The binder covers a stretch of β-strands and adjoining loops on its target, a DUF6984 domain-containing protein from unclassified Bacteroidota. This surface mixes aromatic side chains and methionines with acidic residues.

Target sequence: MRKLYQKEKLLINCILEGKSHEYDIENLYVSEMNDGGMGSLYFIMEDKDEHYRKMGRMIVEKQFLDTDNVPILVSLNVDEDGYLFELDIWRADFGIILEYPTC

Starting binder, a nanobody: QVKLEESGGGLVQAGGSLRLSCAASGRTEGIFAMGWFRQTPGKERELVAAISVRTGLQHYADSVKGRFTISRDNAKSTVYLQMNSLKPEDTAVYYCAARRFSRHEDYWGPGTQVTVSS

This is the structural model for those sequences.
């Protein structure tokens, strides 16, 4: 469990396009997913058991290109109560991200 | 838990065509990407084609561009690989893969053999 790195905050702010004030991202805790080096994150709520939190919906998705022009899709999901749940990063060949996405 | 099942493999002569199918079952509501990989003995799995379930974005390995087409059925959790102009080099076990939201790595099917004779 850790706070967001600066590069992660920048990515989340970018894909939210100025709506990040609706989510308190500076104080969020995350855990890294074992996703094969793509950098996906799970958002942790201190007052809730992780087994009770379920995916609600994807609120934004944005496409990027890696340095070798392979597409990267970045999605931000909320749980059933509307709180941030997951940041999912997928490189289209299922391979390791070469350069973390930035705007 | 997601279960993937491939079908449509078999023996075909060079220049022929095959259509592979991959049906996903179980907790499929969070799948956002699916793809096809292939493997020959002694080599690592290599990407063949991938598709975003949500956007339809397609990506192909250079070795199959123009010959293979990935597609999906919007009404089912199923993706297809249309393989045209097959070559002996395309002989491999073909695996379906899926990526799901919610704390999971990739899911893989058991594979289907494709054999292209000269």

The structures and binding effects described here all come from computation, not experiment. Numbering runs sequentially along each chain and follows no antibody scheme.

At the start, binder F32, A33 and A50 surround target W90. CDR2 also lies over target P71, while CDR3 reaches target D35, M55 and E86. Each variant is built on the best design so far, the incumbent, and compared with it. Substitutions are always in the binder.

## Variant 1: R54S, R103S, H104G

R54 rests on target M58, R103 meets target Y42 and makes a backbone hydrogen bond to E86, and H104 has no steady partner. What happens when all three shrink?

The variant is predicted to bind better and becomes the incumbent. S54 hydrogen-bonds to target E61, while S103 and G104 only graze the surface. The new bond or the reduced bulk may be responsible, but their effects cannot be separated.

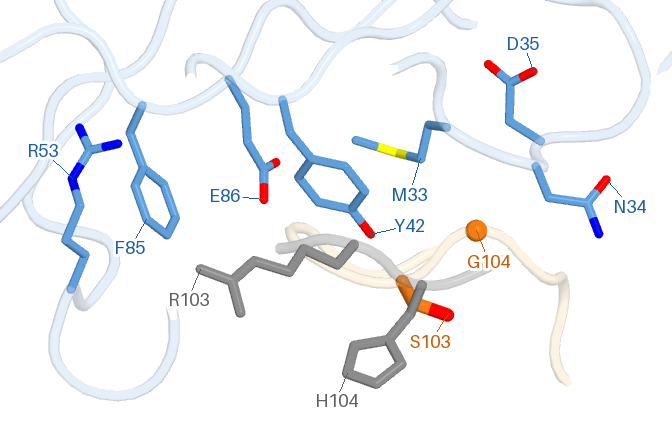
H104G and R103S near target M33, D35, Y42 and E86, with old side chains gray, new ones orange and target residues blue. In every panel, a dashed line is a polar contact in that particular model; the text goes by what most predictions agree on, which may be fewer bonds.

## Variant 2: F101Y

F101 sits among target M55, M58, N77 and D88. Does a hydroxyl on its ring matter?

Predicted binding is about the same, so the incumbent stays. Y101 keeps these partners except M58, suggesting that the ring does most of the work.

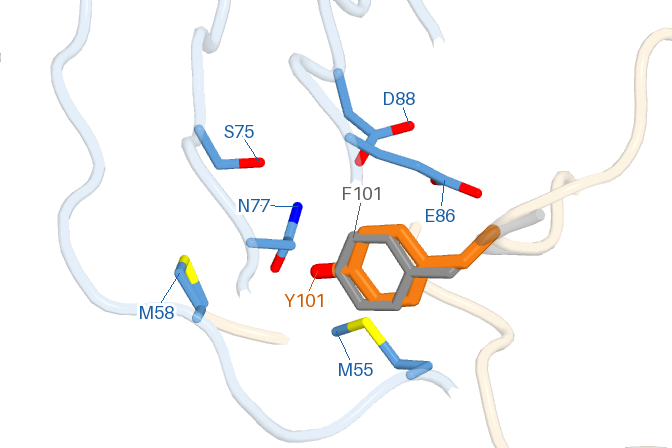
F101Y among target M55, M58, N77 and D88.

## Variant 3: A50W, A97Y, R99H

A50 touches target W90, A97 skims target F94, and R99 lies against target M38 while hydrogen-bonding to the D35 backbone. How do three aromatic rings fare here?

They are expected to hurt badly and are dropped. W50 reaches target Q63, P71, W90 and A92, Y97 covers target W90 and F94, and H99 bonds to target D88. But the binder shifts, and its F32 leaves target W90. The added bulk probably displaces an existing fit.

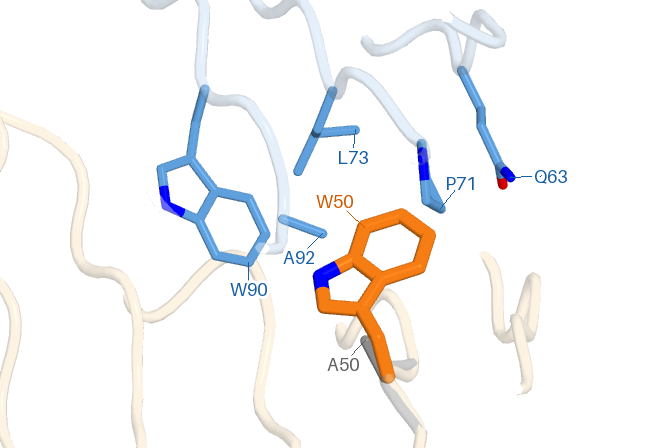
A50W near target Q63, P71, W90 and A92, with the old binder laid onto the new pose.

## Variant 4: R99K

R99 still contacts target M38 and the D35 backbone. What does lysine do, with the same charge on a slimmer tip?

This substitution is expected to enhance affinity and is carried forward. K99 gives up the hydrogen bond but lies against target M38, W90 and F94. Its flexible hydrocarbon chain plausibly fits this hydrophobic cluster better than arginine's broad head allows.

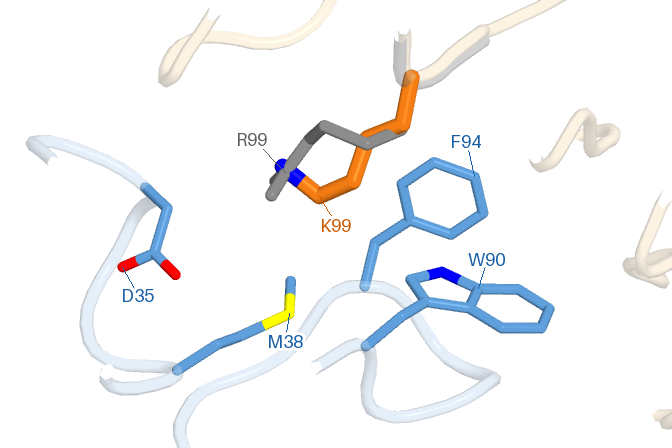
R99K beside target D35, M38, W90 and F94.

## Variant 5: S54K, K99Y, S102Y

S54 bonds to target E61, K99 contacts target M38, W90 and F94, and S102 hydrogen-bonds to target Y42 and E86. What follows from enlarging all three?

The variant is far less likely to bind, by the model, and the incumbent stands. K54 finds no stable partner. Y99 bonds to target D35 but loses M38, while Y102 keeps its backbone bonds and leans on target Y42 and F85. The losses at binder positions 54 and 99 may outweigh these gains.

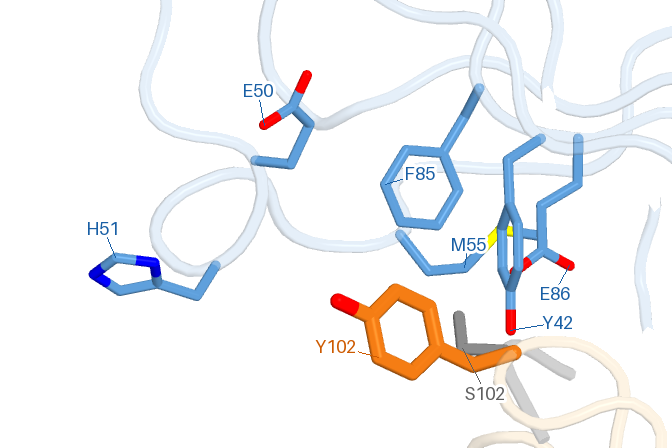
S102Y near target Y42, F85 and E86.

## Variant 6: K99S, S103T

K99 spans target M38, W90 and F94, whereas S103 only brushes target M33 and Y42. Do short hydroxyl side chains suit these places?

The pair is predicted to impair binding severely and is discarded. S99 scarcely reaches target F94, and T103 has no lasting contact. Lost packing at position 99 is the likeliest cause, though it is not isolated.

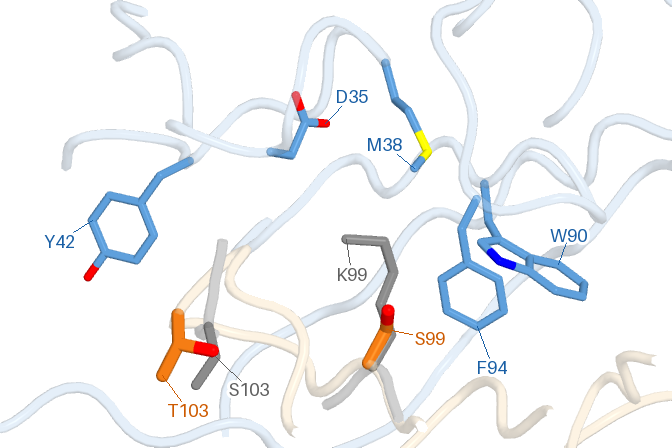
K99S and S103T with target M38, Y42, W90 and F94.

## Variant 7: F101Y

With K99 now in the binder, F101 still touches target M55, M58, N77 and D88. Does tyrosine behave differently in this setting?

It is expected neither to help nor to hurt appreciably, and phenylalanine stays. Y101 again keeps every partner but M58, so the hydroxyl seems to offer no net benefit.

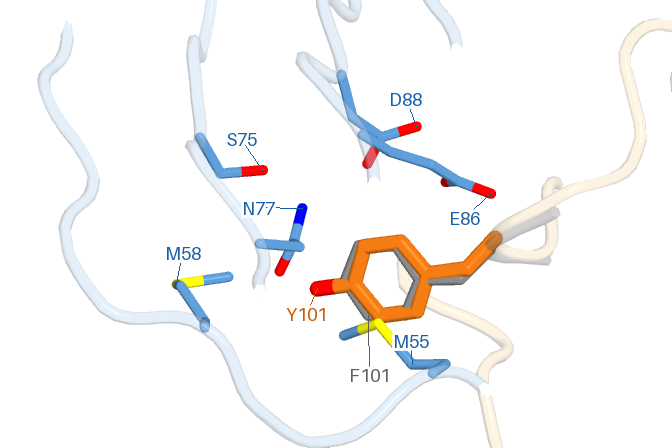
F101Y beside target M55, M58, N77 and D88.

## Variant 8: G30L, T55S

G30 in CDR1 has no steady contact, and T55 in CDR2 grazes target E61 and L73. What comes of growing one and trimming the other?

Together they are predicted to improve binding, and both join the incumbent. L30 settles against target M55, while S55 remains marginal and binder S102 loses some hydrogen bonding. Leucine against methionine is a natural hydrophobic pairing and may explain the gain, although neither substitution is tested alone.

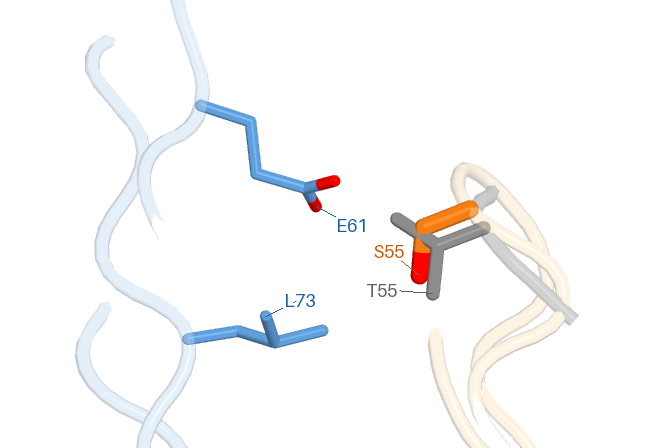
T55S near target E61 and L73.

## Variant 9: A33N, A50V

A33 and A50 both sit against target W90. What does a modest increase in size do?

It is expected to reduce affinity sharply, so the alanines remain. N33 and V50 still touch target W90, and V50 adds target A92. However, binder F32 loses target W90 and binder K99 loses target M38, which suggests there is little spare room around the tryptophan.

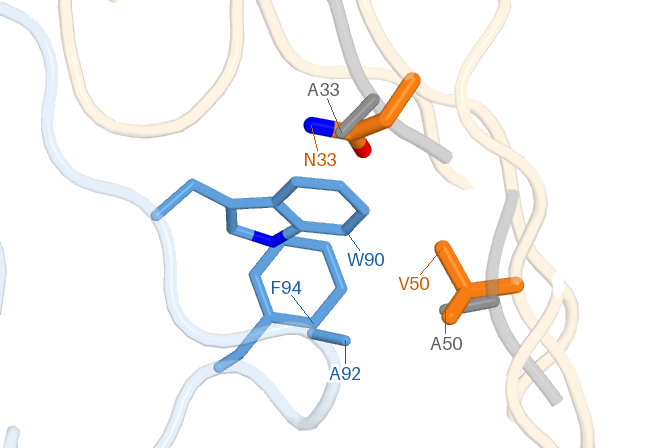
A50V and A33N by target W90, A92 and F94.

## Variant 10: S55R, L57A, H59I

S55 skims target E61 and L73, L57 covers target Q63 and P71, and H59 meets target V70, P71 and A92. How does this reworked CDR2 perform?

It is predicted to bind far worse and is set aside. No reliable arrangement of the complex emerges, so new contacts cannot be assigned. Disrupted packing around target P71 is one possible cause.

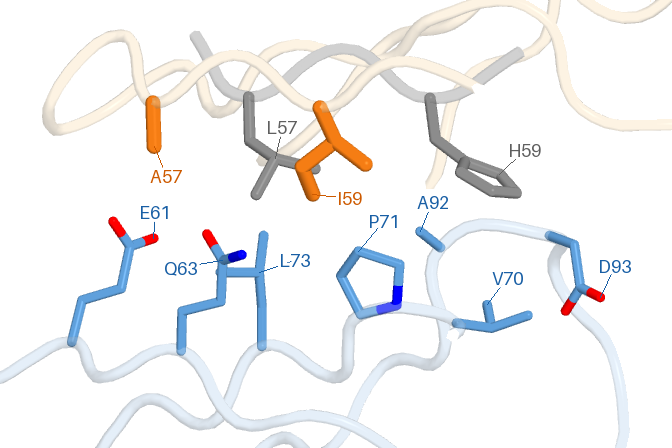
H59I and L57A with target Q63, V70, P71 and A92.

## Variant 11: A50V, S55P, G104E

A50 touches target W90, S55 lies at the edge of target E61 and L73, and G104 brushes target M33, N34, D35 and Y42. What do valine, proline and glutamate bring?

By the model, this variant is much less likely to bind, and nothing is kept. E104 engages target M33 and N34, bonding to the latter's backbone, while P55 stays peripheral. V50 adds target A92, and binder K99 again loses target M38. That repetition casts suspicion on valine, though proline could also strain the loop.

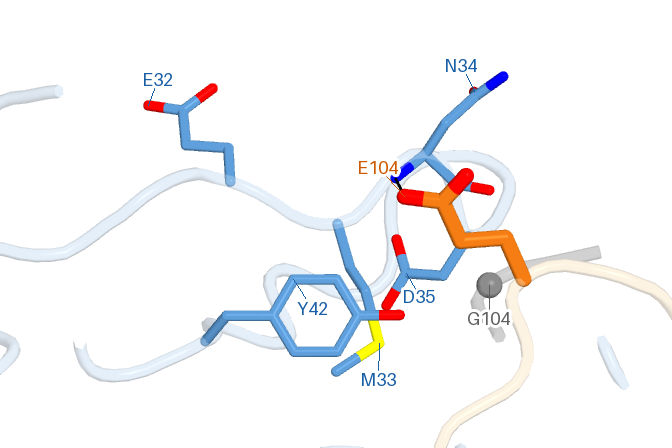
G104E near target M33, N34, D35 and Y42.

## Variant 12: S54E, L57F

S54 touches target M58 and bonds to E61, while L57 rests on target Q63 and P71. What if they become an acid and an aromatic?

Binding is predicted to be greatly impaired, leaving the incumbent in place. F57 adds target L73, but binder H59 loses target V70. E54 keeps target M58, while the bond to target E61 passes to binder S55. An acid near E61 or crowding by the ring could be to blame.

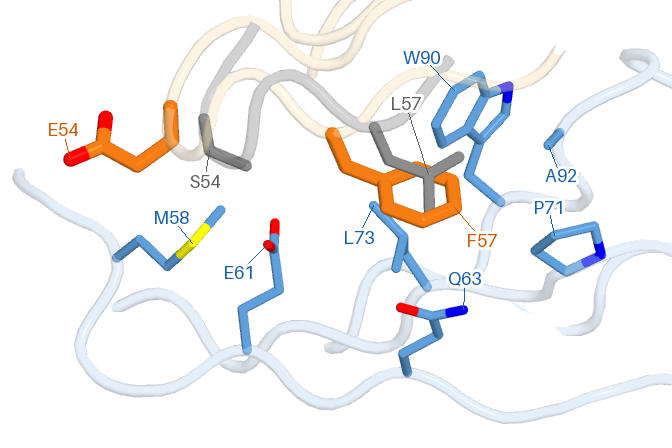
L57F and S54E with target M58, E61, Q63, P71 and L73.

## Variant 13: L57Q, F101L, S102R

L57 covers target Q63 and P71, F101 contacts target M55, M58, N77 and D88, and S102 makes a backbone bond to target E86. Does a more polar combination suit them?

It is expected to hurt considerably and is not adopted. Q57 bonds to target Q63, and R102 forms a salt bridge with target E86 while lying on Y42 and F85. Yet Q57 loses target P71, and L101 loses target M58 and N77. The polar gains apparently cannot repay the lost packing.

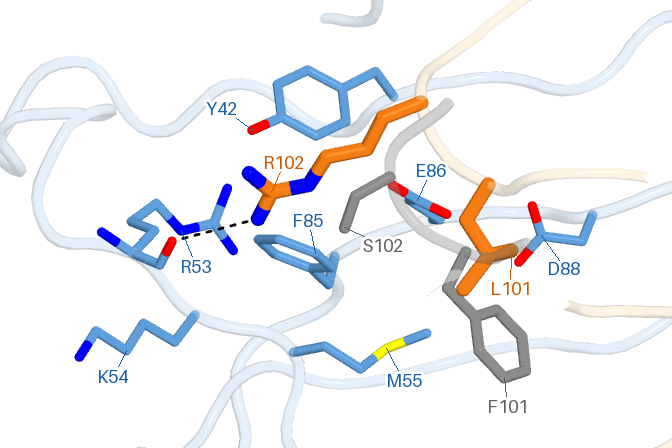
S102R and F101L near target Y42, M55, F85, E86 and D88.

## Variant 14: A98F, K99Y, S103M

A98 grazes target F94, K99 contacts target M38, W90 and F94, and S103 skims target M33 and Y42. What does more hydrophobic bulk do in CDR3?

Affinity is expected to fall steeply, and the incumbent holds. Y99 keeps lysine's partners and bonds to target D35 and S40, while F98 and M103 make little or no contact. Binder L30 and F101 both leave target M55, so the cost may lie in disturbing neighbors.

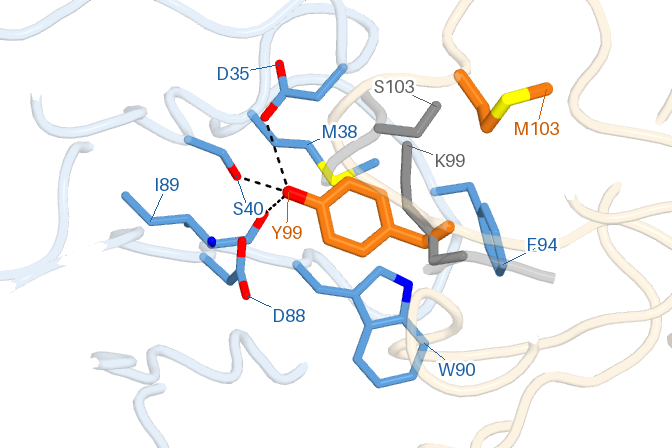
K99Y and S103M with target D35, M38, S40, W90 and F94.

## Variant 15: F101Y, D106I

F101 sits among target M55, M58, N77 and D88, and D106 just reaches target F94. What happens when tyrosine arrives with an isoleucine?

The variant is predicted to bind much worse and is rejected. I106 rests on target F94, but Y101 retains only target M58, and binder L30 loses target M55. The earlier neutrality of F101Y points toward D106I, but those variants lack L30, so the cause is uncertain.

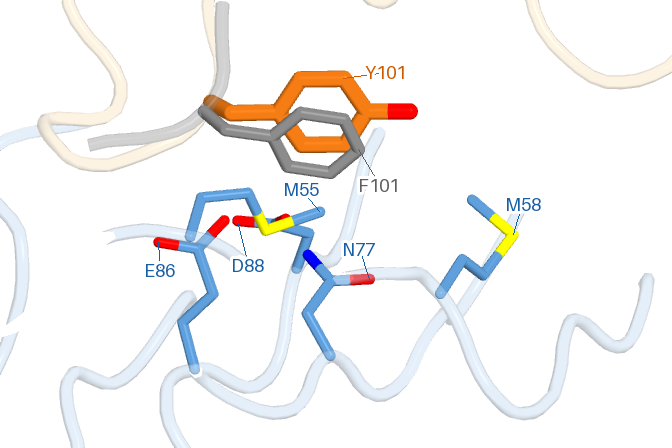
F101Y with target M55, M58, N77, E86 and D88.

## Variant 16: S54D, H59N, S103G

S54 contacts target M58 and E61, H59 covers target V70, P71 and A92, and S103 brushes target M33 and Y42. How do these compact replacements fare?

They are expected to reduce affinity, and the incumbent is unchanged. D54 puts its negative charge close to target E61. N59 bonds to the backbone of target A92 but loses V70, and G103 makes only glancing contact. Charge repulsion and thinner packing may both contribute.

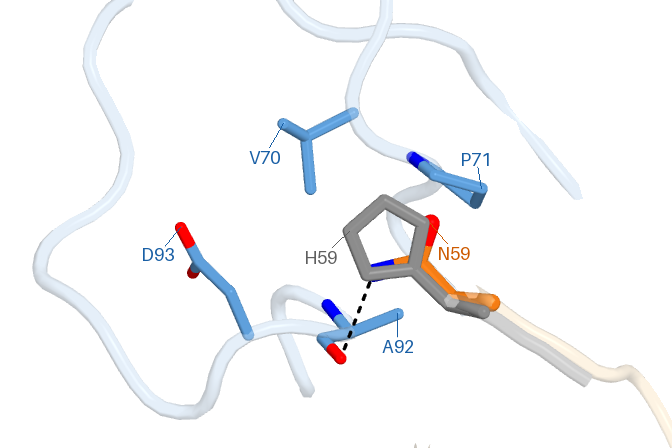
H59N beside target V70, P71, A92 and D93.

## Variant 17: F32Q, A33Q

F32 and A33 both lie against target W90. Can glutamines take their places?

The pair is predicted to impair binding heavily, and neither is retained. Both hydrogen-bond to target D88, which also gains a salt bridge from binder K99. But Q32 and K99 lose target W90, suggesting that polar bonds are a poor exchange for covering this ring.

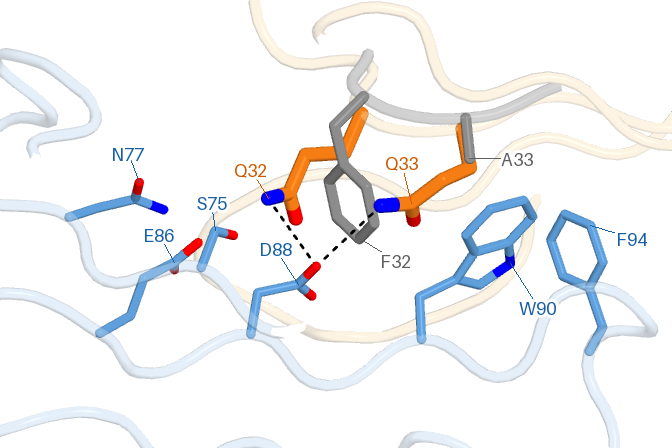
F32Q and A33Q near target D88, W90 and F94.

## What this target wants

The best design is variant 8, which carries G30L, R54S, T55S, R99K, R103S and H104G. It is predicted to bind far better than the starting nanobody, and its interface is modelled with confidence.

Its sequence: QVKLEESGGGLVQAGGSLRLSCAASGRTELIFAMGWFRQTPGKERELVAAISVSSGLQHYADSVKGRFTISRDNAKSTVYLQMNSLKPEDTAVYYCAAKRFSSGEDYWGPGTQVTVSS

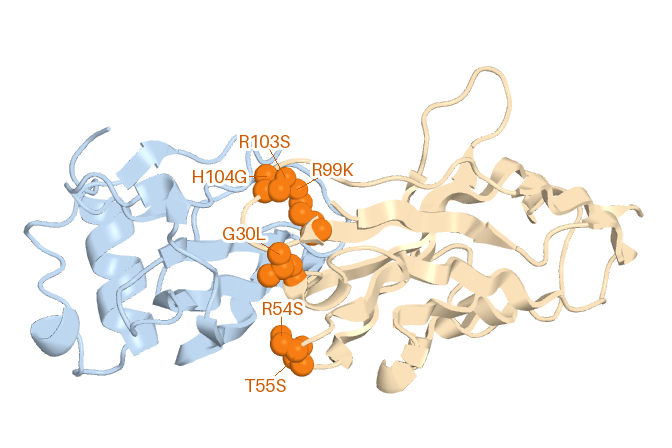
The whole final complex, with the target pale blue, the binder pale orange and side chains that differ from the start as orange spheres.

The predictions favor a close fit around target W90 and F94. In the binder, that means an aromatic F32, small alanines at 33, 50 and 97, and framework F37 and L47 against target F94 and D93. Lysine at 99, spanning target M38, W90 and F94, is the only substitution whose predicted benefit is shown in isolation.

Around this core, they favor hydrophobic L30 and aromatic F101 on target M55, with binder L57 and H59 over target P71. Small residues complete the binder's preferred pattern: S54 bonding to target E61, S102 making a backbone bond to target E86, and S55, S103 and G104 at the margins.

They disfavor added bulk at binder positions 33 and 50, charge at 54, a short or aromatic side chain at 99, and new polar bonds that cost existing packing. Because these warnings come from combined substitutions, each remains an inference about its own position.